Substitutions in a nanobody designed against a Gifsy-1 prophage protein

The target is a Gifsy-1 prophage protein from Enterobacteriaceae: METFNWKIRPDMTVESEPKVTSIKLGDGYEQRRPAGLNNHLAKYNVTVRIRKGEHQNLEAFLSRHGGVKSFLWTPPYTWTQIRVICRKWSINVGSLWVTVTTTFEQVVI

The starting nanobody, numbered sequentially along its chain: QLQLVESGGGLVQAGGSMRLSCAASRNIEDYTLGWHRQAPGKQRELVAKIYEDVPIYADSVKGRFTISRDNTKNTVYLQMNSLKVEDTAVYYCAARHYSSPKPYWGQGTQVTVSS

A model of the two together, with the target as the first chain:
Amino acid sequence: METFNWKIRPDMTVESEPKVTSIKLGDGYEQRRPAGLNNHLAKYNVTVRIRKGEHQNLEAFLSRHGGVKSFLWTPPYTWTQIRVICRKWSINVGSLWVTVTTTFEQVVI
Amino acid sequence: QLQLVESGGGLVQAGGSMRLSCAASRNIEDYTLGWHRQAPGKQRELVAKIYEDVPIYADSVKGRFTISRDNTKNTVYLQMNSLKVEDTAVYYCAARHYSSPKPYWGQGTQVTVSS
């Protein structure tokens, strides 16, 4: 199982089912939620900014996981590694930077 | 390996101010940095964390404490104003690289607020 090792921007937002604890950057608590088996935990909207030409490894990583293969990730502001899937992503190509925007959906083992 | 050394703790009267420092043994630019505290007989609790330039605070310290970082000095700070007796604790610095789940912890510095 691979680990996501790219730095995300601090503008992360978290979307939760009513039975999960929400994390808001800038004014929220960090809380743990007991694991459920039906995979409706949290969704993390994340952005990666990478210099043009260096983004290919990130895109390859996302592509080989293709929404079916989970990977490990530790969200910013947390000390807790979680398991996530990524079903789709968008890419914005600037003059010097590539911005990848995606959603990581937390899953249970 | 990252080493963290806290300093600046001590004794202060209620209503006073104190600034804690945490020196890191290497560059901290890519780290989430934080302060936690543990009072006698209590569990360690979050005080503040900072990722990039965006801080978060525990509700009990909002408006009184400010976390900041100086990446050129590999140092994170906690400015504590309007101190209360309830702020008495050992304060721990923590740092985690974005690619790793495991934080590094300092040894702690004692803050004692007397009435």

Every structure and every effect described here comes from computational prediction, not from measurement.

Trial 1. Q: How would you characterise the impact of A94F/Y98Q on the bound state of the starting design, our template? A: The bound state is predicted to be greatly destabilised. In the template, binder A94 lies against target W79, and binder Y98 covers target N5, W6 and K7. The variant has no reliable pose to inspect. Phenylalanine may crowd the tryptophan, and glutamine gives up a broad aromatic face, but the two effects cannot be separated.

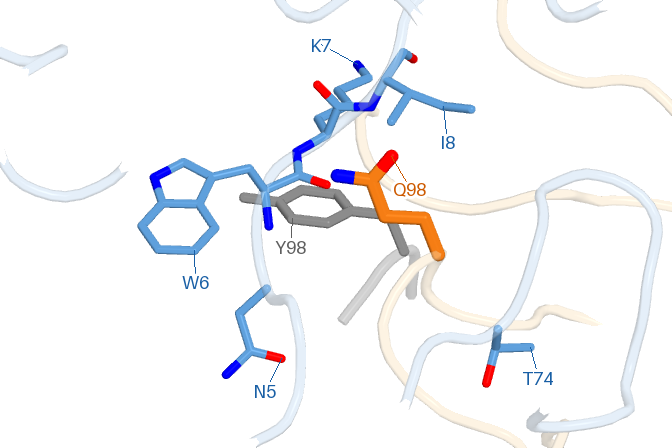
Y98Q laid onto the template's pose near target N5, W6 and K7, with the old side chain gray, the new one orange and target residues blue. Throughout, dashed lines are the polar contacts of just the one model drawn; the text counts only contacts that most of the models share.

Trial 2. Q: Is the interaction with the target likely to be reinforced by T32I/R96I? A: No, it is expected to be severely undermined. Binder T32 and R96 both touch target W79, and the arginine also meets target T74 and hydrogen bonds to the backbone of P75 and T78. An isoleucine side chain cannot make those bonds, which may be part of why the variant finds no convincing placement.

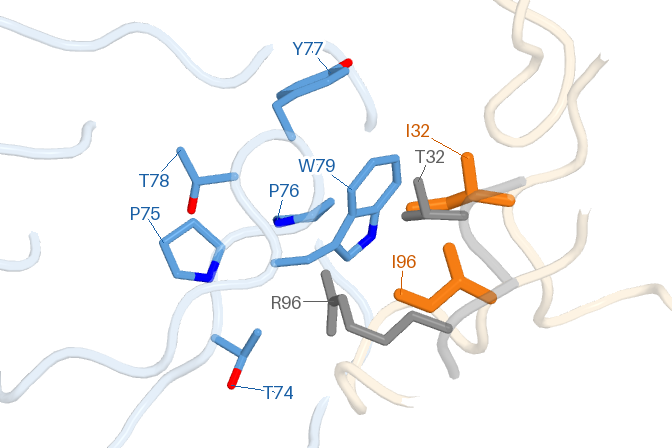
T32I/R96I beside the target stretch from T74 to W79.

Trial 3. Q: What effect does Y51T/P103V have on affinity for the target? A: Predicted affinity falls sharply, and the pose becomes uncertain. Binder Y51 spans two target segments, touching K7, I8 and P10 in one and P76 and Y77 in the other, with a hydrogen bond to the I8 backbone. Threonine is probably too short to bridge them. Binder P103, against target W79, changes too, so this trial alone cannot assign the loss.

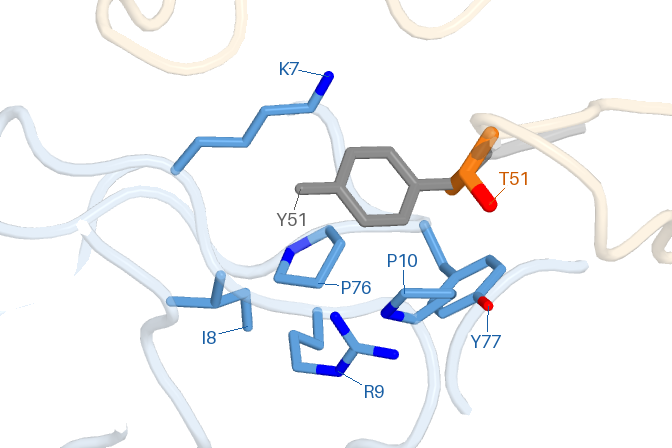
Y51T among target K7, I8, P10, P76 and Y77.

Trial 4. Q: Does I56K/P103V bring about stronger binding than that of the template? A: Yes, stronger binding is predicted, and this variant becomes the template. Binder K56 rests on target Y77 as isoleucine did, something lysine's long hydrocarbon stem allows, and V103 takes over proline's contact with target W79. Binder T32 gains packing and a hydrogen bond to the backbone at target Y77, while binder K49 loses touch with W79. Neither substitution can claim the gain alone, but valine's acceptability here points to Y51T as the trouble in trial 3.

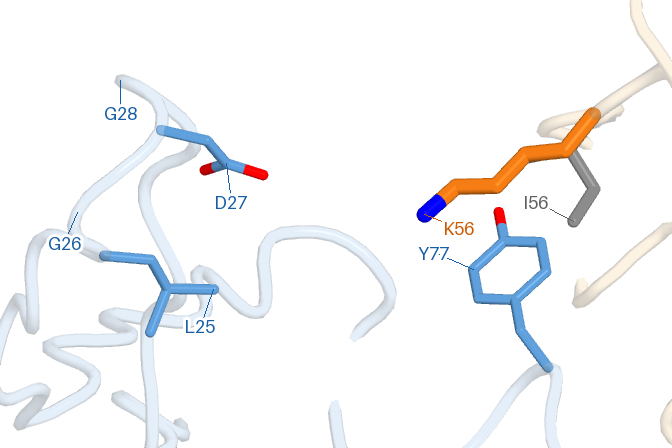
I56K with target Y77 and the stretch from L25 to G28.

Trial 5. Q: Is A94E harmful or helpful? A: Very harmful, according to the prediction. The small methyl group of binder A94 sits against target W79. Glutamate brings both bulk and a negative charge to that largely nonpolar ring, and no trustworthy pose results. Either property could be responsible, and the position seems to suit something small and uncharged.

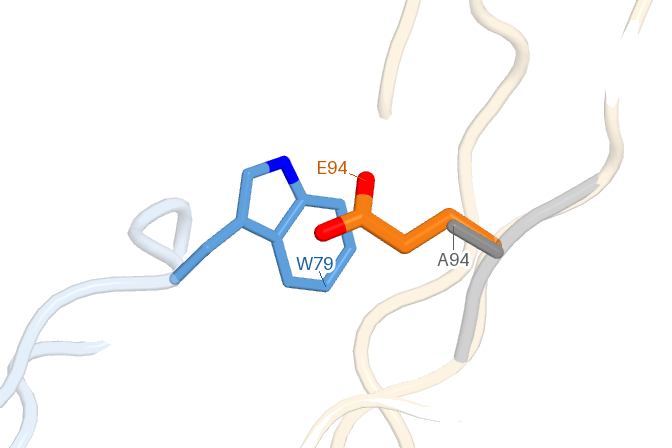
A94E superimposed on the template's pose beside target W79.

Trial 6. Q: What does L33A/E52D do to the bound state? A: The modelled bound state is stabilised, and both substitutions join the template. Binder D52 keeps glutamate's salt bridge to target K7 and its contact with P10, using a side chain one carbon shorter. Binder residue 33 only grazes target W79 before and after. At target Y77, binder Y51 gains a backbone hydrogen bond while binder V54 loses its packing. The CDR2 loop may settle differently, though either substitution could cause that.

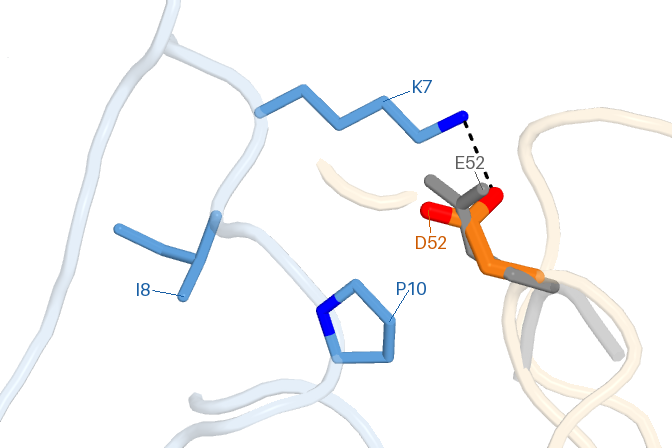
E52D next to target K7, I8 and P10.

Trial 7. Q: Is D52F/V54W likely to reinforce the interaction? A: No, the computed interaction is badly undermined, with no dependable pose. Phenylalanine cannot reproduce the salt bridge from binder D52 to target K7. Binder V54 touches target P10 and makes a backbone hydrogen bond to Y77. Since both positions adjoin that proline, two large rings may be more than the space can hold.

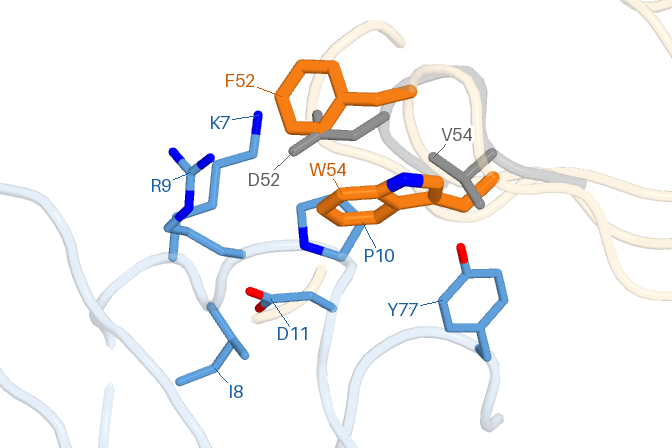
D52F/V54W laid onto the template's pose near target K7, P10 and Y77.

Trial 8. Q: How does affinity respond to G34K/Y98T? A: It is predicted to drop steeply. Binder G34 lies just within reach of target W79, so lysine adds a long, charged side chain where there was none. Threonine at binder position 98 removes the ring that covers target N5, W6 and K7. Either could be costly, and the variant's placement is too uncertain to say more.

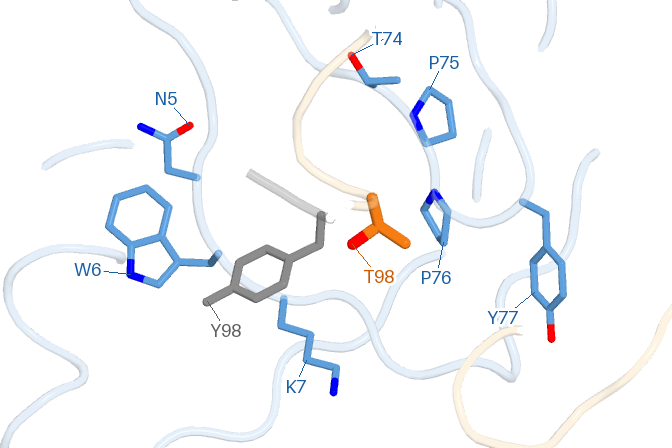
Y98T overlaid on the template's pose, with target N5 to K7 and T74 to Y77.

Trial 9. Q: Does G34M/A95I give stronger binding than the template? A: No, predicted binding weakens greatly, and no clear pose emerges. Binder G34 and A95 have only marginal contact with target W79, and larger hydrophobic groups could in principle extend it. They may instead crowd the tryptophan or disturb the nanobody's own packing. A lightly contacting position does not necessarily have room to spare.

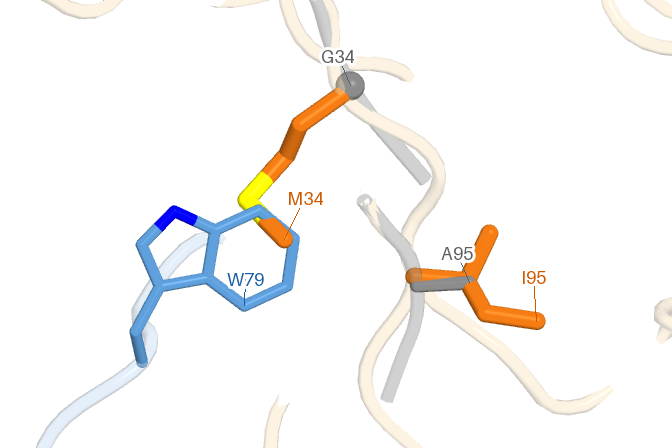
G34M/A95I placed on the template's pose beside target W79.

Trial 10. Q: Does V103P help or harm? A: It apparently does great harm to the modelled complex, which loses its defined pose. Binder V103 leans on target W79, and proline both reshapes that contact and restricts the CDR3 backbone. This single substitution shows that valine matters in the present template. Yet proline touches the same tryptophan in the starting design, so contacts do not explain the size of the loss, which may depend on the other substitutions adopted since.

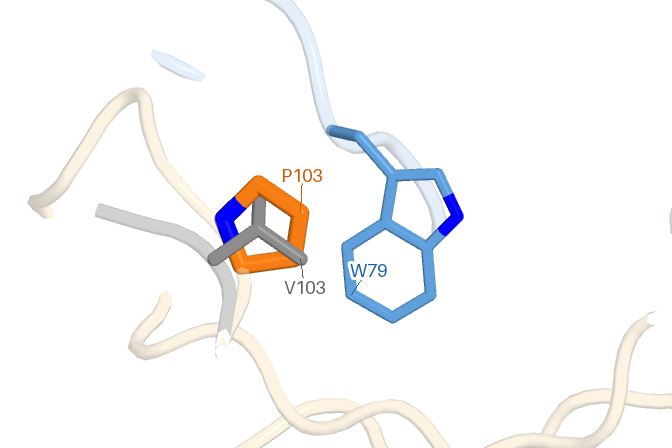
V103P superimposed on the template's pose next to target W79.

Trial 11. Q: How would you describe the impact of R96N/Y98W on the bound state? A: Strong destabilisation is predicted, without a credible pose. In the template, binder R96 hydrogen bonds to the backbone of target T74, P75 and T78 while lying against W79. Asparagine is polar but probably lacks the reach to do this. Tryptophan keeps binder position 98 aromatic, though larger, and its own effect cannot be read from the pair.

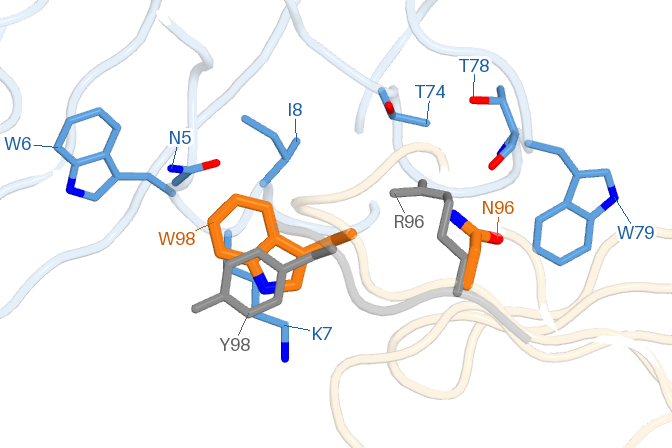
R96N/Y98W laid onto the template's pose near target N5, W6, K7, T74, T78 and W79.

Trial 12. Q: Should we expect Y51L/R96F to reinforce the interaction? A: No, we should expect it to be heavily undermined. The side chains of binder Y51 and R96 both hydrogen bond to the target backbone, the first at I8 and the second at T74, P75 and T78. Leucine and phenylalanine offer only nonpolar surface, which presumably cannot stand in for those bonds. The variant cannot be placed with confidence.

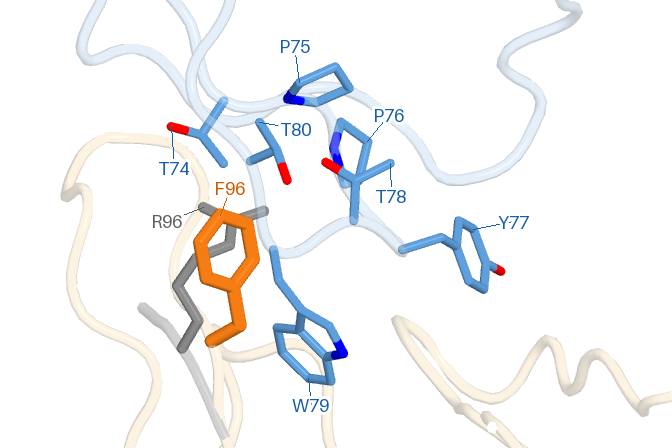
R96F overlaid on the template's pose along target T74 to T80.

Trial 13. Q: How would you evaluate the effect of D52Q on affinity? A: There is no discernible effect on predicted affinity, and the template keeps D52. Glutamine gives up the salt bridge to target K7, but it hydrogen bonds to the backbone of target I8 and still touches P10. Binder Y51 also loses contact with K7. One polar interaction seems to compensate for another, so a negative charge is not essential here.

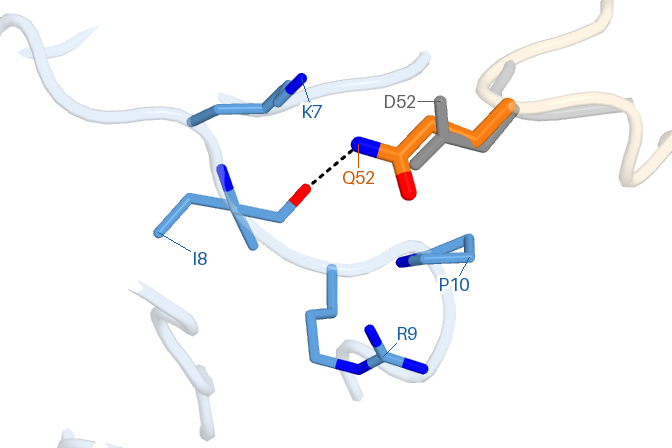
D52Q beside target K7, I8, R9 and P10.

Trial 14. Q: Does Y51K/Y98V lead to stronger binding than the template's? A: No, computed binding is far weaker, and the pose is unresolved. These two binder tyrosines both touch target K7, and between them they cover much of the target from N5 to P10. Both rings disappear, and the new lysine may put a positive charge near the target's own. Their separate costs are unknown.

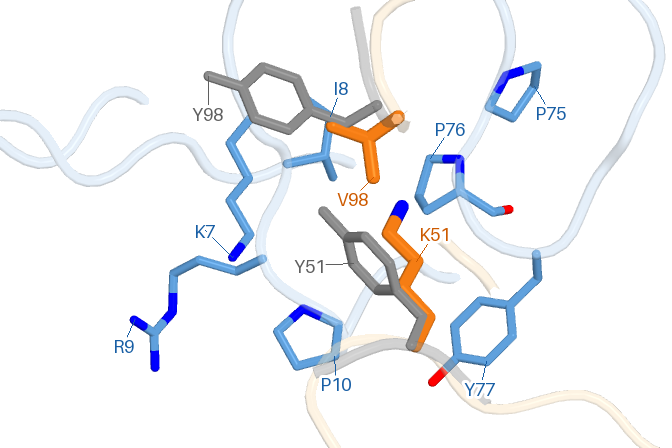
Y51K/Y98V placed on the template's pose, with target K7 to P10 and P75 to Y77.

Trial 15. Q: Is D52E/S100G helpful or harmful? A: Harmful, by the prediction. Binder E52 retains the salt bridge to target K7 and the contact with P10, and binder residue 100 only brushes target T74 either way. Elsewhere, binder Y51 loses contact with K7, and binder R96 loses its hydrogen bond to the T74 backbone. Glycine may loosen CDR3, or glutamate may fit less well than aspartate, although the equally long glutamine is tolerated.

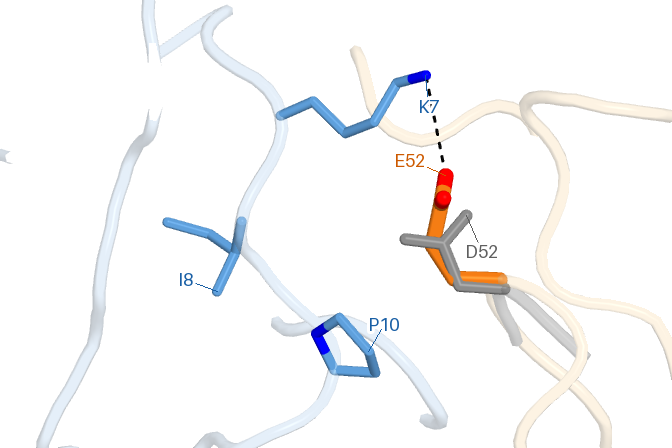
D52E near target K7, I8 and P10.

Trial 16. Q: What is the impact of Y51L on the bound state? A: The modelled bound state is greatly destabilised. Binder L51 still touches target P76 and Y77, but the contacts with K7, I8 and P10 vanish, along with the hydrogen bonds to I8 and Y77. With only one residue changed, the loss belongs to this position. Tyrosine's value appears to lie in joining both target segments through its ring and hydroxyl.

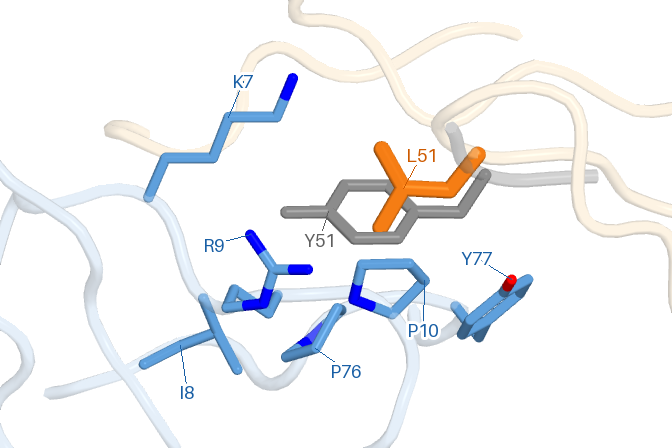
Y51L with target K7 to P10, P76 and Y77.

Trial 17. Q: Is the interaction likely to be reinforced by D30Y/S99N? A: No, it is predicted to be seriously undermined. Binder Y30 lies against target K7 but cannot form the salt bridge that aspartate makes, while binder N99 keeps serine's contact with target N5. Binder Y51 slips off K7 too, though that happens without penalty in trial 13. The missing charge pair is the likeliest cause, but it is not tested alone.

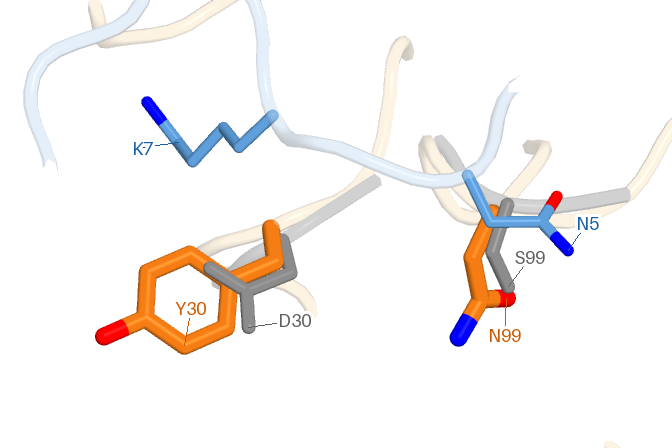
D30Y/S99N beside target N5 and K7.

Trial 18. Q: Does K49L bring about stronger binding than the template achieves? A: Yes, stronger binding is predicted, and L49 enters the template. Binder K49 touches target Y77 and hydrogen bonds to its backbone. Leucine forfeits that bond but nestles against both Y77 and W79 of the target. A nonpolar side chain plausibly suits these two rings better, and it avoids the cost of partly burying a charge.

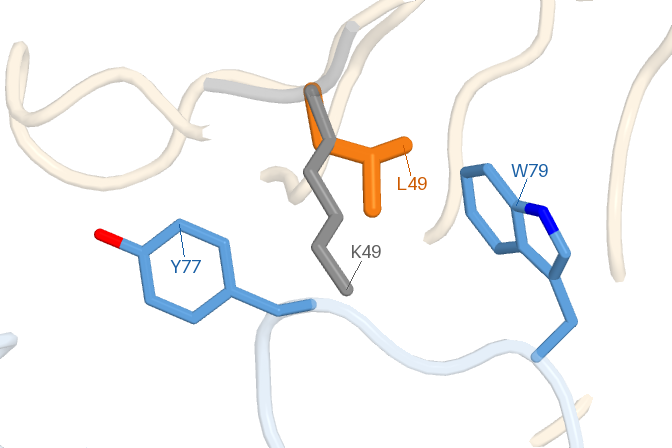
K49L next to target Y77 and W79.

Trial 19. Q: What happens to affinity with A94M/S99Y? A: Computed affinity decreases a great deal. Binder M94 still meets target W79 and binder Y99 still meets target N5, but the hydrogen bond from binder H36 to W79 is lost. Methionine may nudge the tryptophan out of position, which would fit the poor results with phenylalanine and glutamate at 94. The new tyrosine could also contribute.

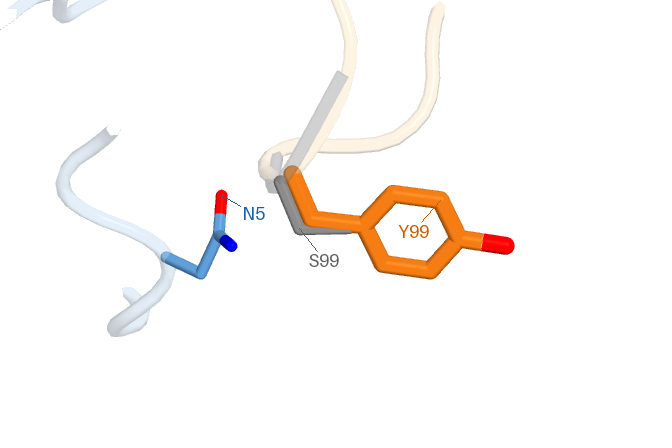
S99Y beside target N5.

The best design overall is the template from trial 18, carrying L33A/K49L/E52D/I56K/P103V. It is predicted to bind far better than the starting nanobody, and its interface is modelled with confidence.

Its sequence is: QLQLVESGGGLVQAGGSMRLSCAASRNIEDYTAGWHRQAPGKQRELVALIYDDVPKYADSVKGRFTISRDNTKNTVYLQMNSLKVEDTAVYYCAARHYSSPKVYWGQGTQVTVSS

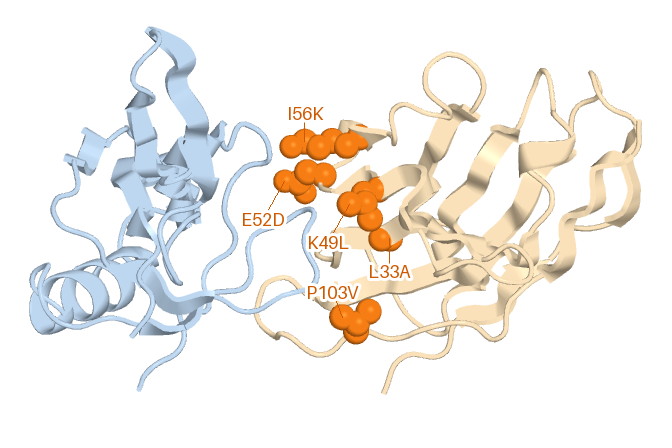
The whole final complex, with the target pale blue, the binder pale orange and the side chains that differ from the start as orange spheres.

The predictions favor a binder that holds two target loop segments together, N5 to P10 and T74 to Q81. Binder Y51 bridges them with an aromatic ring and hydrogen bonds, and leucine cannot replace it. Binder R96 supplies a long hydrogen bond donor for the target backbone, Y98 a ring over target N5 to K7, and D30 a negative charge for target K7, although the evidence for these three comes only from paired substitutions. At binder position 52, aspartate and glutamine do about equally well.

Around target Y77 and W79, the predictions favor nonpolar side chains of modest size: leucine at binder position 49, valine at 103 and alanine at 94. Binder T32 and H36 add hydrogen bonds there, and K56 rests on the target tyrosine. What the predictions advise against is adding bulk or charge at binder position 94, probably also enlarging 34, and exchanging the side chains at 51 and 96 for ones that cannot reach and hydrogen bond to the target backbone.